The binder covered a surface of strands and loops on a eukaryotic DNA-directed RNA polymerase subunit. Much of this surface was hydrophobic, with several aromatic side chains set among some polar and charged ones. The binder was a helical miniprotein of 89 residues, and each step made a mutation in the running best, beginning with the starting design. All structures and binding effects described here were computed, and none was measured.

Target sequence: MFFLYTLERRVTLHPSYFGKNMHELVTGKLLNDVEGTCTGSYYIITIMDTFDISEGRILPGSGLAEFTVRYKAVVWRPFKGETIDAIVVSVNQHGFFAEAGPLRIFVSSHLIPSDTKWDPNATPPEFTNGDDLHIRVGTHVRVKLLGTRAEVGELWAIGSIKEDYLGALE

Starting design: SEEEAGKEALSMFSEDAQEQLREEYDLEELIEESEEIYEELYEKLVERRKAAAENGATEEQEADTELIEFALDASKIFILAVKRLYAEQ

Co-folded model of the target and the binder:
């Protein structure tokens, strides 16, 4: 699901950047720091507007200038139980990783159908049913989201392809 | 057909997820808010594509544009699903 949030962030700049272009430099730093990142249980897709940029203050010790910036952003909250189309980015004996936009999804080998086995000797390495089904880097897969895990600066999902409607897409 | 697209979009949500949407949200308001976000993302995409055609784009700018394209596609599927869910209520 997508939302329009009003958010606040502290942005630091080197004091050598003080000048007429301060607003642009603060906004650019904000964009670089937050777009495509996880801040809690959601991803910031894009910033729609910035406002209420504070006066800068010099931080003791570092000498950096700190600004408080308020902004509006489109955010994405992955929905538990949602089925999403993703692209496989890595495969190993424990399962595979796929990406759907900014979201990284792990599918454990236990959440892959039992007829689909790890083959380390394939080029590239893959999960296969020994026939026409191949899950390798670049494979498009339909994945059900079972839940999300928040880590510092990252949000991961756990996914399954263990239902009939799920798995590799042709 | 519009009916087939709505059925397909809704099938991408589990029954538990559909129930959670019905319980936690006013579906009419959710549709309206999601459509507003879609329109804003679409306008931003058009502006970024126009700028890229006129001035070129860096790798970073292309990645940002791809993220908006993902959001538009996902929003469209979500809107279709919620509209179908609302109609079935």
């Amino acid at each position: 699901m997508f939302f329009l949030y009003t958010l606040e962030r502290r942005v630091t700049l080197h004091p050598s950047y003080f000048g007429k272009n301060m607003h642009e430099l603060v906004t650019g730093k904000l964009l670089n720091d937050v777009e495509g990142t996880c801040t809690g249980s959601y991803y910031i897709i894009t910033i729609m507007d910035t406002f209420d940029i504070s006066e800068g203050r010099i931080l003791p010790g570092s000498g950096l200038a700190e600004f408080t910036v308020r902004y509006k952003a489109v955010v994405w909250r992955p929905f538990k139980g949602e089925t999403i189309d993703a692209i496989v980015v890595s495969v190993n004996q424990h399962g595979f990783f796929a990406e759907a936009g900014p979201l990284r999804i792990f599918v454990s080998s236990h959440l892959i159908p039992s007829d689909t086995k790890w083959d380390p000797n394939a080029t590239p390495p893959e999960f296969t049913n020994g026939d026409d089904l191949h899950i390798r880097v670049g494979t498009h897969v339909r994945v059900k989201l079972l839940g999300t895990r928040a880590e510092v600066g990252e949000l991961w999902a756990i996914g399954s392809i263990k239902e009939d409607y799920l798995g590799a897409l042709e | 057909s519009e009916e087939e697209a709505g059925k397909e979009a809704l099938s991408m949500f589990s029954e538990d997820a559909q129930e959670q949407l019905r319980e936690e949200y006013d579906l009419e308001e959710l549709i309206e808010e999601s459509e507003e976000i879609y329109e804003e993302l679409y306008e931003k995409l058009v502006e970024r594509r126009k700028a890229a055609a006129e001035n070129g784009a860096t790798e970073e700018q292309e990645a940002d544009t791809e993220l908006i394209e993902f959001a538009l596609d996902a929003s469209k599927i979500f809107i279709l699903a919620v509209k179908r869910l609302y109609a079935e209520q």

## Step 1: F70T

F70, in the binder's fourth helix, lay against target residues W76, I84, A100, G101 and P102. Replacing it with threonine was predicted to impair binding severely, and the starting design was retained. The variant could not be placed reliably on the target. A small, polar side chain probably left too much of this hydrophobic patch uncovered.

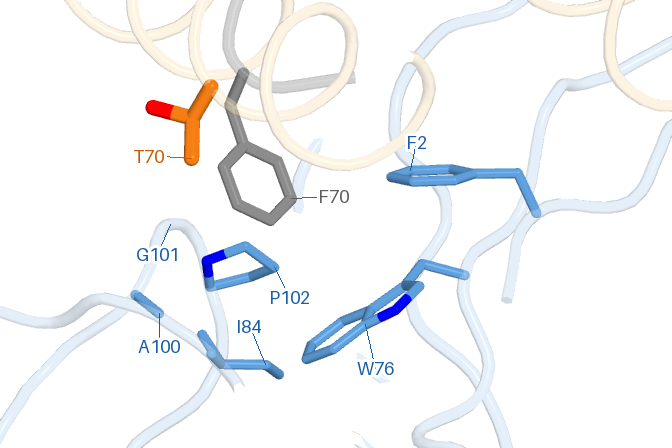
F70T, with the old side chain in gray, the new one in orange, and target residues F2, W76, I84, A100, G101 and P102 in blue. Throughout, dashed lines are the polar contacts of just the one model drawn; the discussion ignores those that don't recur across predictions.

## Step 2: A71Y

The neighboring binder residue, A71, touched target F2. With tyrosine in its place, computed binding went down sharply, and the mutation was discarded. No dependable bound arrangement emerged, which suggested that the helix sat too close to the target here to admit a bulky ring.

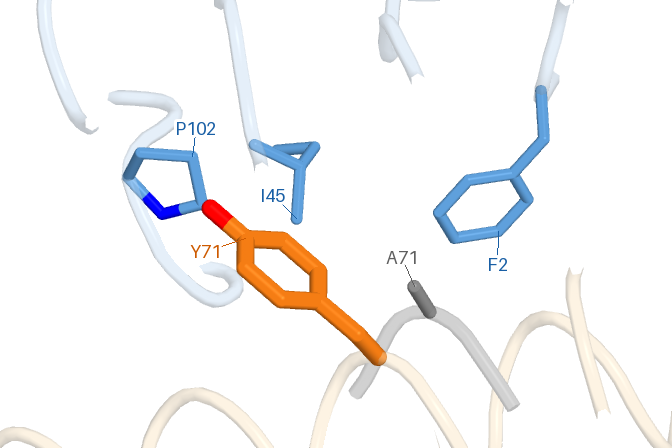
A71Y beside target residues F2, I45 and P102.

## Step 3: L21I

In the binder's second helix, L21 rested on target F79. Its isomer isoleucine came out level in the prediction, so leucine stayed. I21 met the same ring, a contact that seemed indifferent to where the side chain branched.

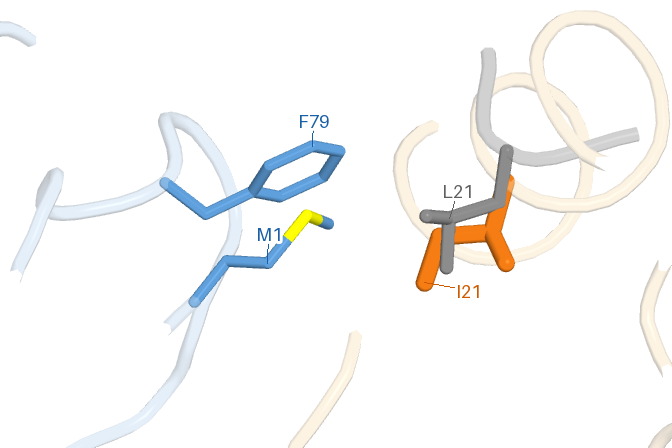
L21I with target residues M1 and F79.

## Step 4: Q20E

This mutation put a negative charge on binder Q20, which also leaned on target F79. Computed binding hardly moved, and the change was not kept. Glutamate preserved the contact, presumably because it has nearly the shape of glutamine.

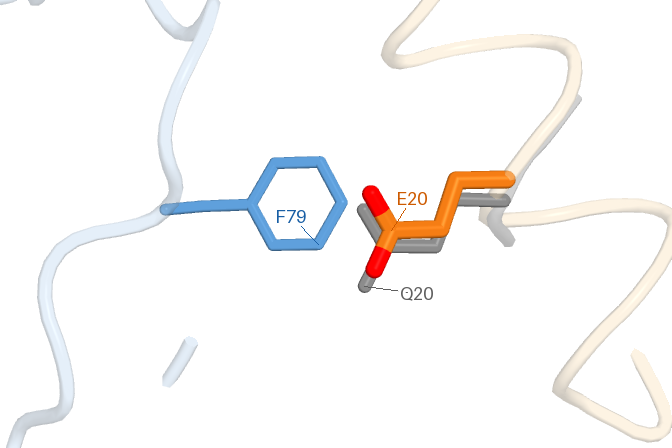
Q20E next to target F79.

## Step 5: F70I

Isoleucine replaced the ring of binder F70 on the patch formed by target W76, I84 and A100 through P102. The variant came out far behind in the prediction and was dropped. As with threonine, its position on the target was uncertain. Hydrophobic character alone was apparently insufficient without the reach and flat face of a ring.

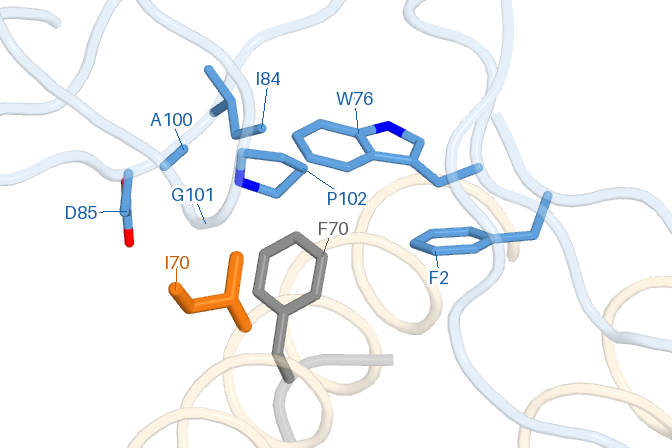
F70I among target residues including W76, I84, A100 and P102.

## Step 6: F70W

Binder F70, still in contact with target W76, I84 and A100 through P102, was next changed to tryptophan. This was predicted to improve binding, and the variant became the running best. W70 kept those partners except I84 and also reached target F2. Together with the threonine and isoleucine results, this suggested that the patch favored a broad aromatic surface.

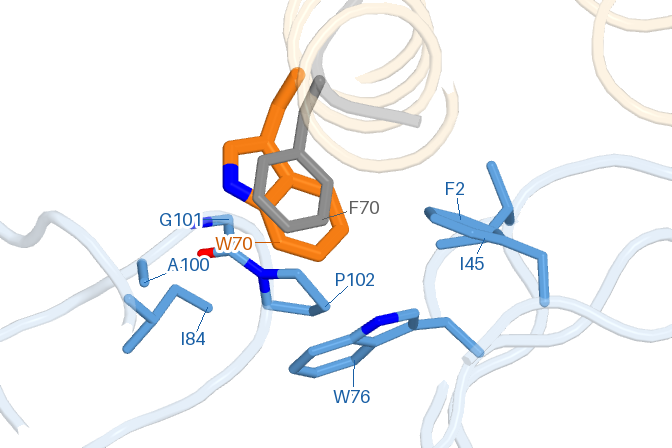
F70W among target residues including F2, W76, I84 and P102.

## Step 7: A74R

One helical turn farther along the binder, A74 touched target F2. On mutation to arginine, computed binding went up, and R74 joined W70 in the running best. The new side chain lay along target F2 and I84, formed a salt bridge with E82 and hydrogen-bonded to the backbone of T83. Arginine probably suited this spot because its hydrocarbon stem could cover nonpolar residues while its charged tip reached polar partners.

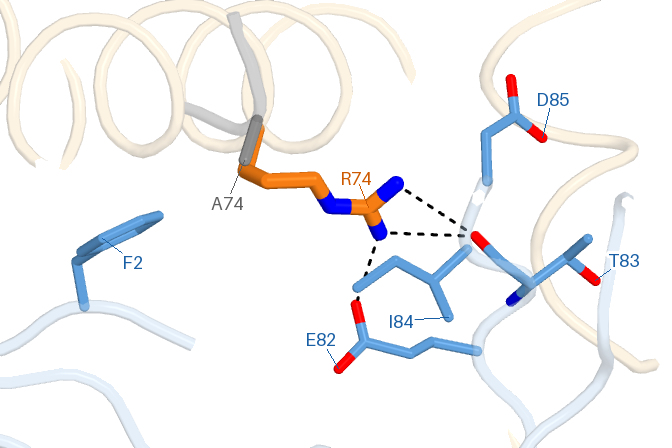
A74R with target residues F2, E82, T83, I84 and D85.

## Step 8: L21V

Binder L21, which by now touched target M1 as well as F79, was shortened to valine. Predicted binding was essentially unchanged, and the running best stood. V21 reached only F79. Elsewhere, binder S14 settled against target G81, while binder I68 parted from target T46. As with isoleucine, keeping contact with F79 appeared to be enough.

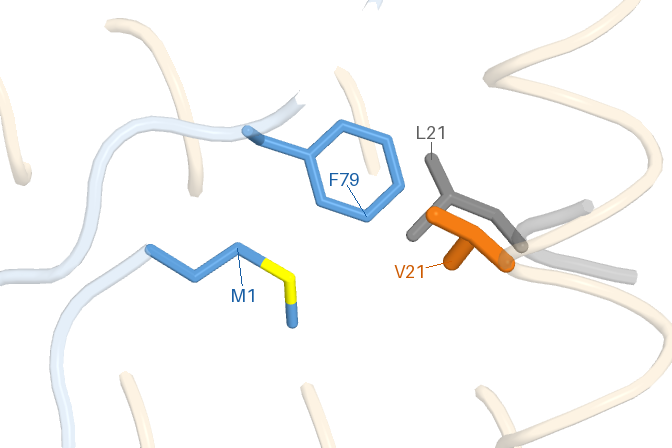
L21V with target residues M1 and F79.

## Step 9: L30I

L30, in the binder's third helix, only grazed target M1. Isoleucine there came out neither ahead nor behind in the prediction and was not adopted. I30 had no persistent contact with the target, but there had probably been little to lose.

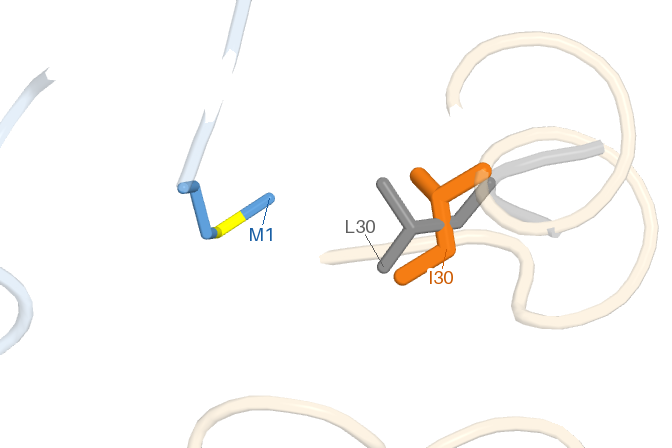
L30I near target M1.

## Step 10: M12Q

In the binder's first helix, M12 rested against target T83 and R142, and its backbone hydrogen-bonded to T83. Changing it to glutamine left computed binding about where it was, so methionine remained. Q12 retained only the hydrogen bond between the two backbones. That bond requires no particular side chain and may have been the main contribution of this position.

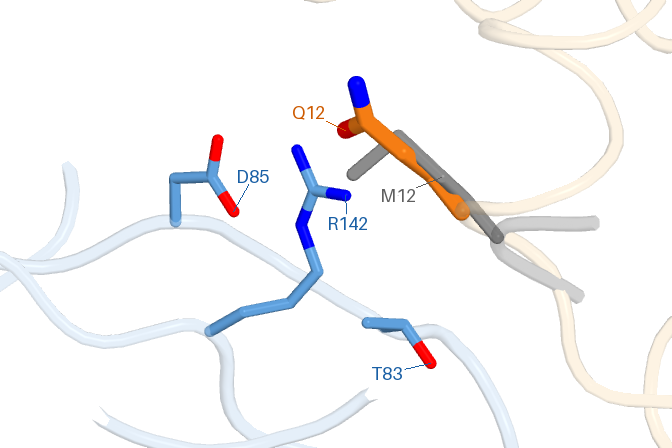
M12Q with target residues T83, D85 and R142.

## Step 11: F78Q

F78, in the binder's fourth helix, lay against target M1. The glutamine variant came out ahead in the prediction and was carried forward along with W70 and R74. Q78 still touched M1, added contact with target F2 and hydrogen-bonded to the F2 backbone. Its amide likely satisfied a backbone group that a phenyl ring could not.

The surrounding interface also shifted, which may have contributed. Binder F13 met target M1, binder S14 met target G81, and binder Y25 moved from target M1 to F3. Binder L41 left target V74, and binder D64 no longer sat near the like charge of target E35.

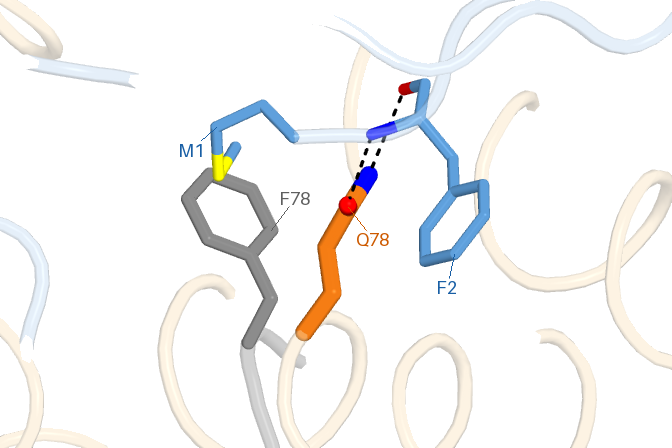
F78Q with target residues M1 and F2.

## Step 12: W70S

Serine replaced binder W70, which had spanned target F2, W76, A100, G101 and P102. Computed binding went down, and tryptophan was kept. S70 made no lasting contact with the target. Among other rearrangements, binder L67 drew away from target G101, and binder R74 lost its packing against target E82.

Removal of the aromatic surface again seemed the likely cause. The penalty was milder than for threonine or isoleucine, perhaps because R74 and Q78 now helped hold the binder in place. Since the backgrounds differed, the result did not show that serine was the better substitute.

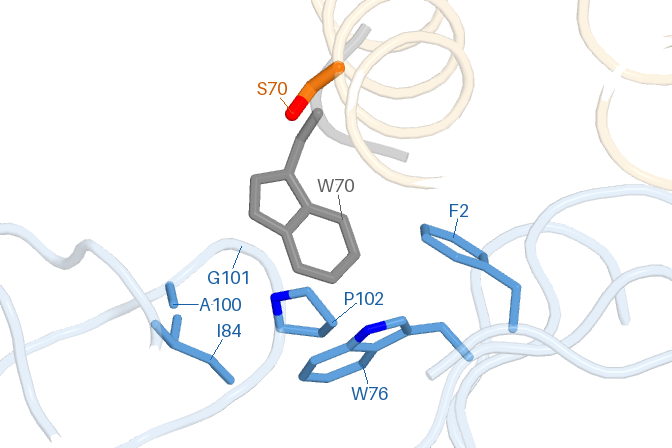
W70S among target residues including F2, W76, A100 and P102.

## Step 13: F13Y

F13 sat in a binder loop, touching target M1 and E82. Mutation to tyrosine was predicted to have little effect on binding, and the running best was unchanged. Y13 had the same partners, although binder Y25 lost contact with target F79. The ring apparently served as before, with no new interaction from the hydroxyl.

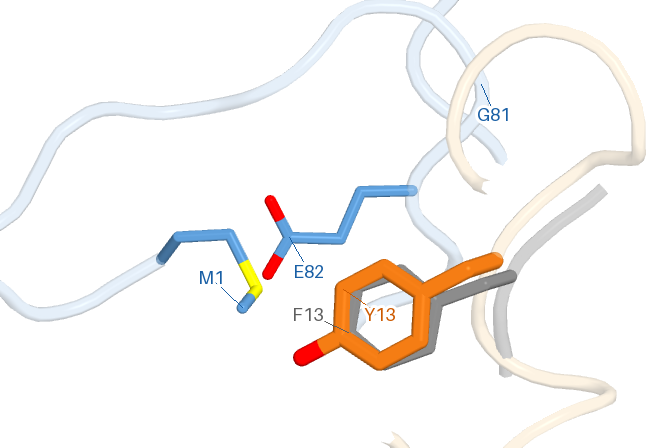
F13Y with target residues M1, G81 and E82.

## Step 14: E40G

Glycine removed the side chain of binder E40, which lay on target M48 from the third helix. Computed binding held roughly steady, and the mutation was not carried forward. G40 only brushed M48, and binder E36 lost its contact with that residue, while binder L41 regained target V74. Either the packing around M48 mattered little or the regained contact offset its loss.

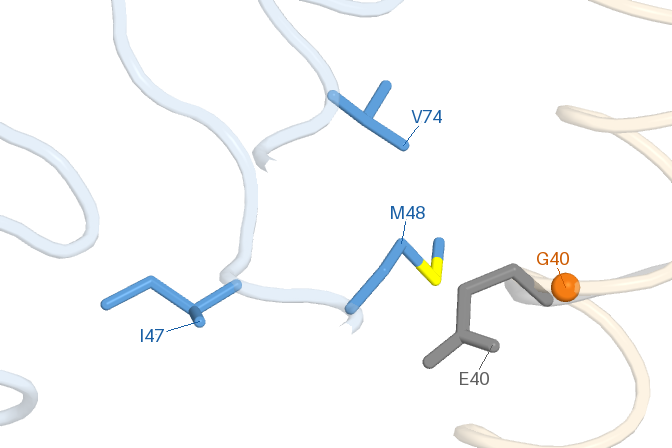
E40G with target residues I47, M48 and V74.

## Step 15: Q78R

Binder Q78, which touched target M1 and F2 and hydrogen-bonded to the F2 backbone, was changed to arginine. The mutation was predicted to impair binding greatly, so glutamine stayed. R78 kept only the contact with M1. Binder L30 and E33 came away from target F3, and binder Y25 from target F79, although binder A17 gained contact with F79 and the backbone of binder M12 added a hydrogen bond to target T83.

Loss of the bond to F2 was probably only part of the reason, since phenylalanine had lacked it too. Arginine's length and charge may also have disturbed the packing around the target's first strand.

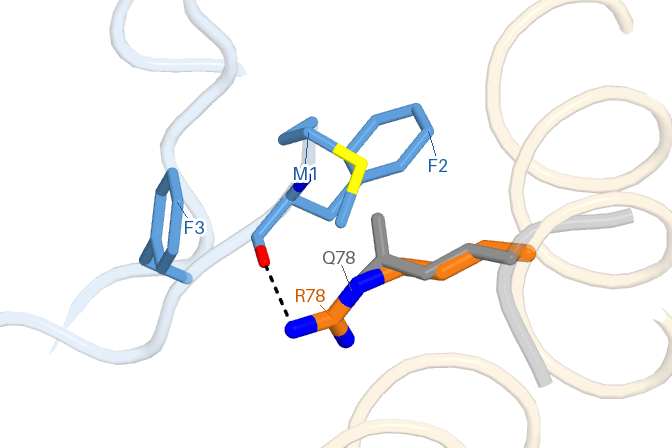
Q78R with target residues M1, F2 and F3.

## The resulting design

The best design of the series carried F70W, A74R and F78Q, all in the fourth helix, and came out far ahead of the starting design in predicted binding. Its interface was modelled with confidence.

Final design: SEEEAGKEALSMFSEDAQEQLREEYDLEELIEESEEIYEELYEKLVERRKAAAENGATEEQEADTELIEWALDRSKIQILAVKRLYAEQ

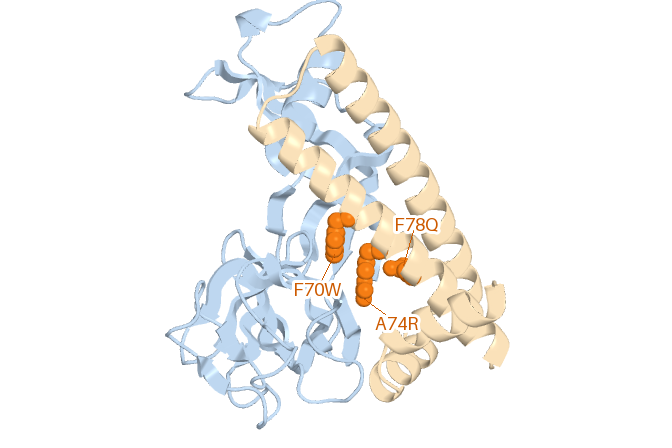
The whole final complex, with the target in pale blue, the binder in pale orange and the side chains that differ from the start as orange spheres.

## What the target favored

The predictions favored a fourth helix that combined hydrophobic packing with hydrogen bonds to the target backbone. Binder position 70 called for a large aromatic side chain over target W76 and A100 through P102, with tryptophan the best of those tried. Position 74 benefited from arginine, which reached target E82 and the backbone of T83. Position 78 did best with glutamine, a neutral amide that met the backbone of target F2. At position 71, also against F2, small alanine was strongly preferred to tyrosine.

The substitutions tried at binder positions 12, 13, 20, 21, 30 and 40 made little predicted difference, though most were conservative. Other contacts, such as those of binder I37, K44 and L67, went untested. The choices to avoid, by these predictions, were a smaller nonaromatic residue at 70, a bulky ring at 71 and arginine at 78.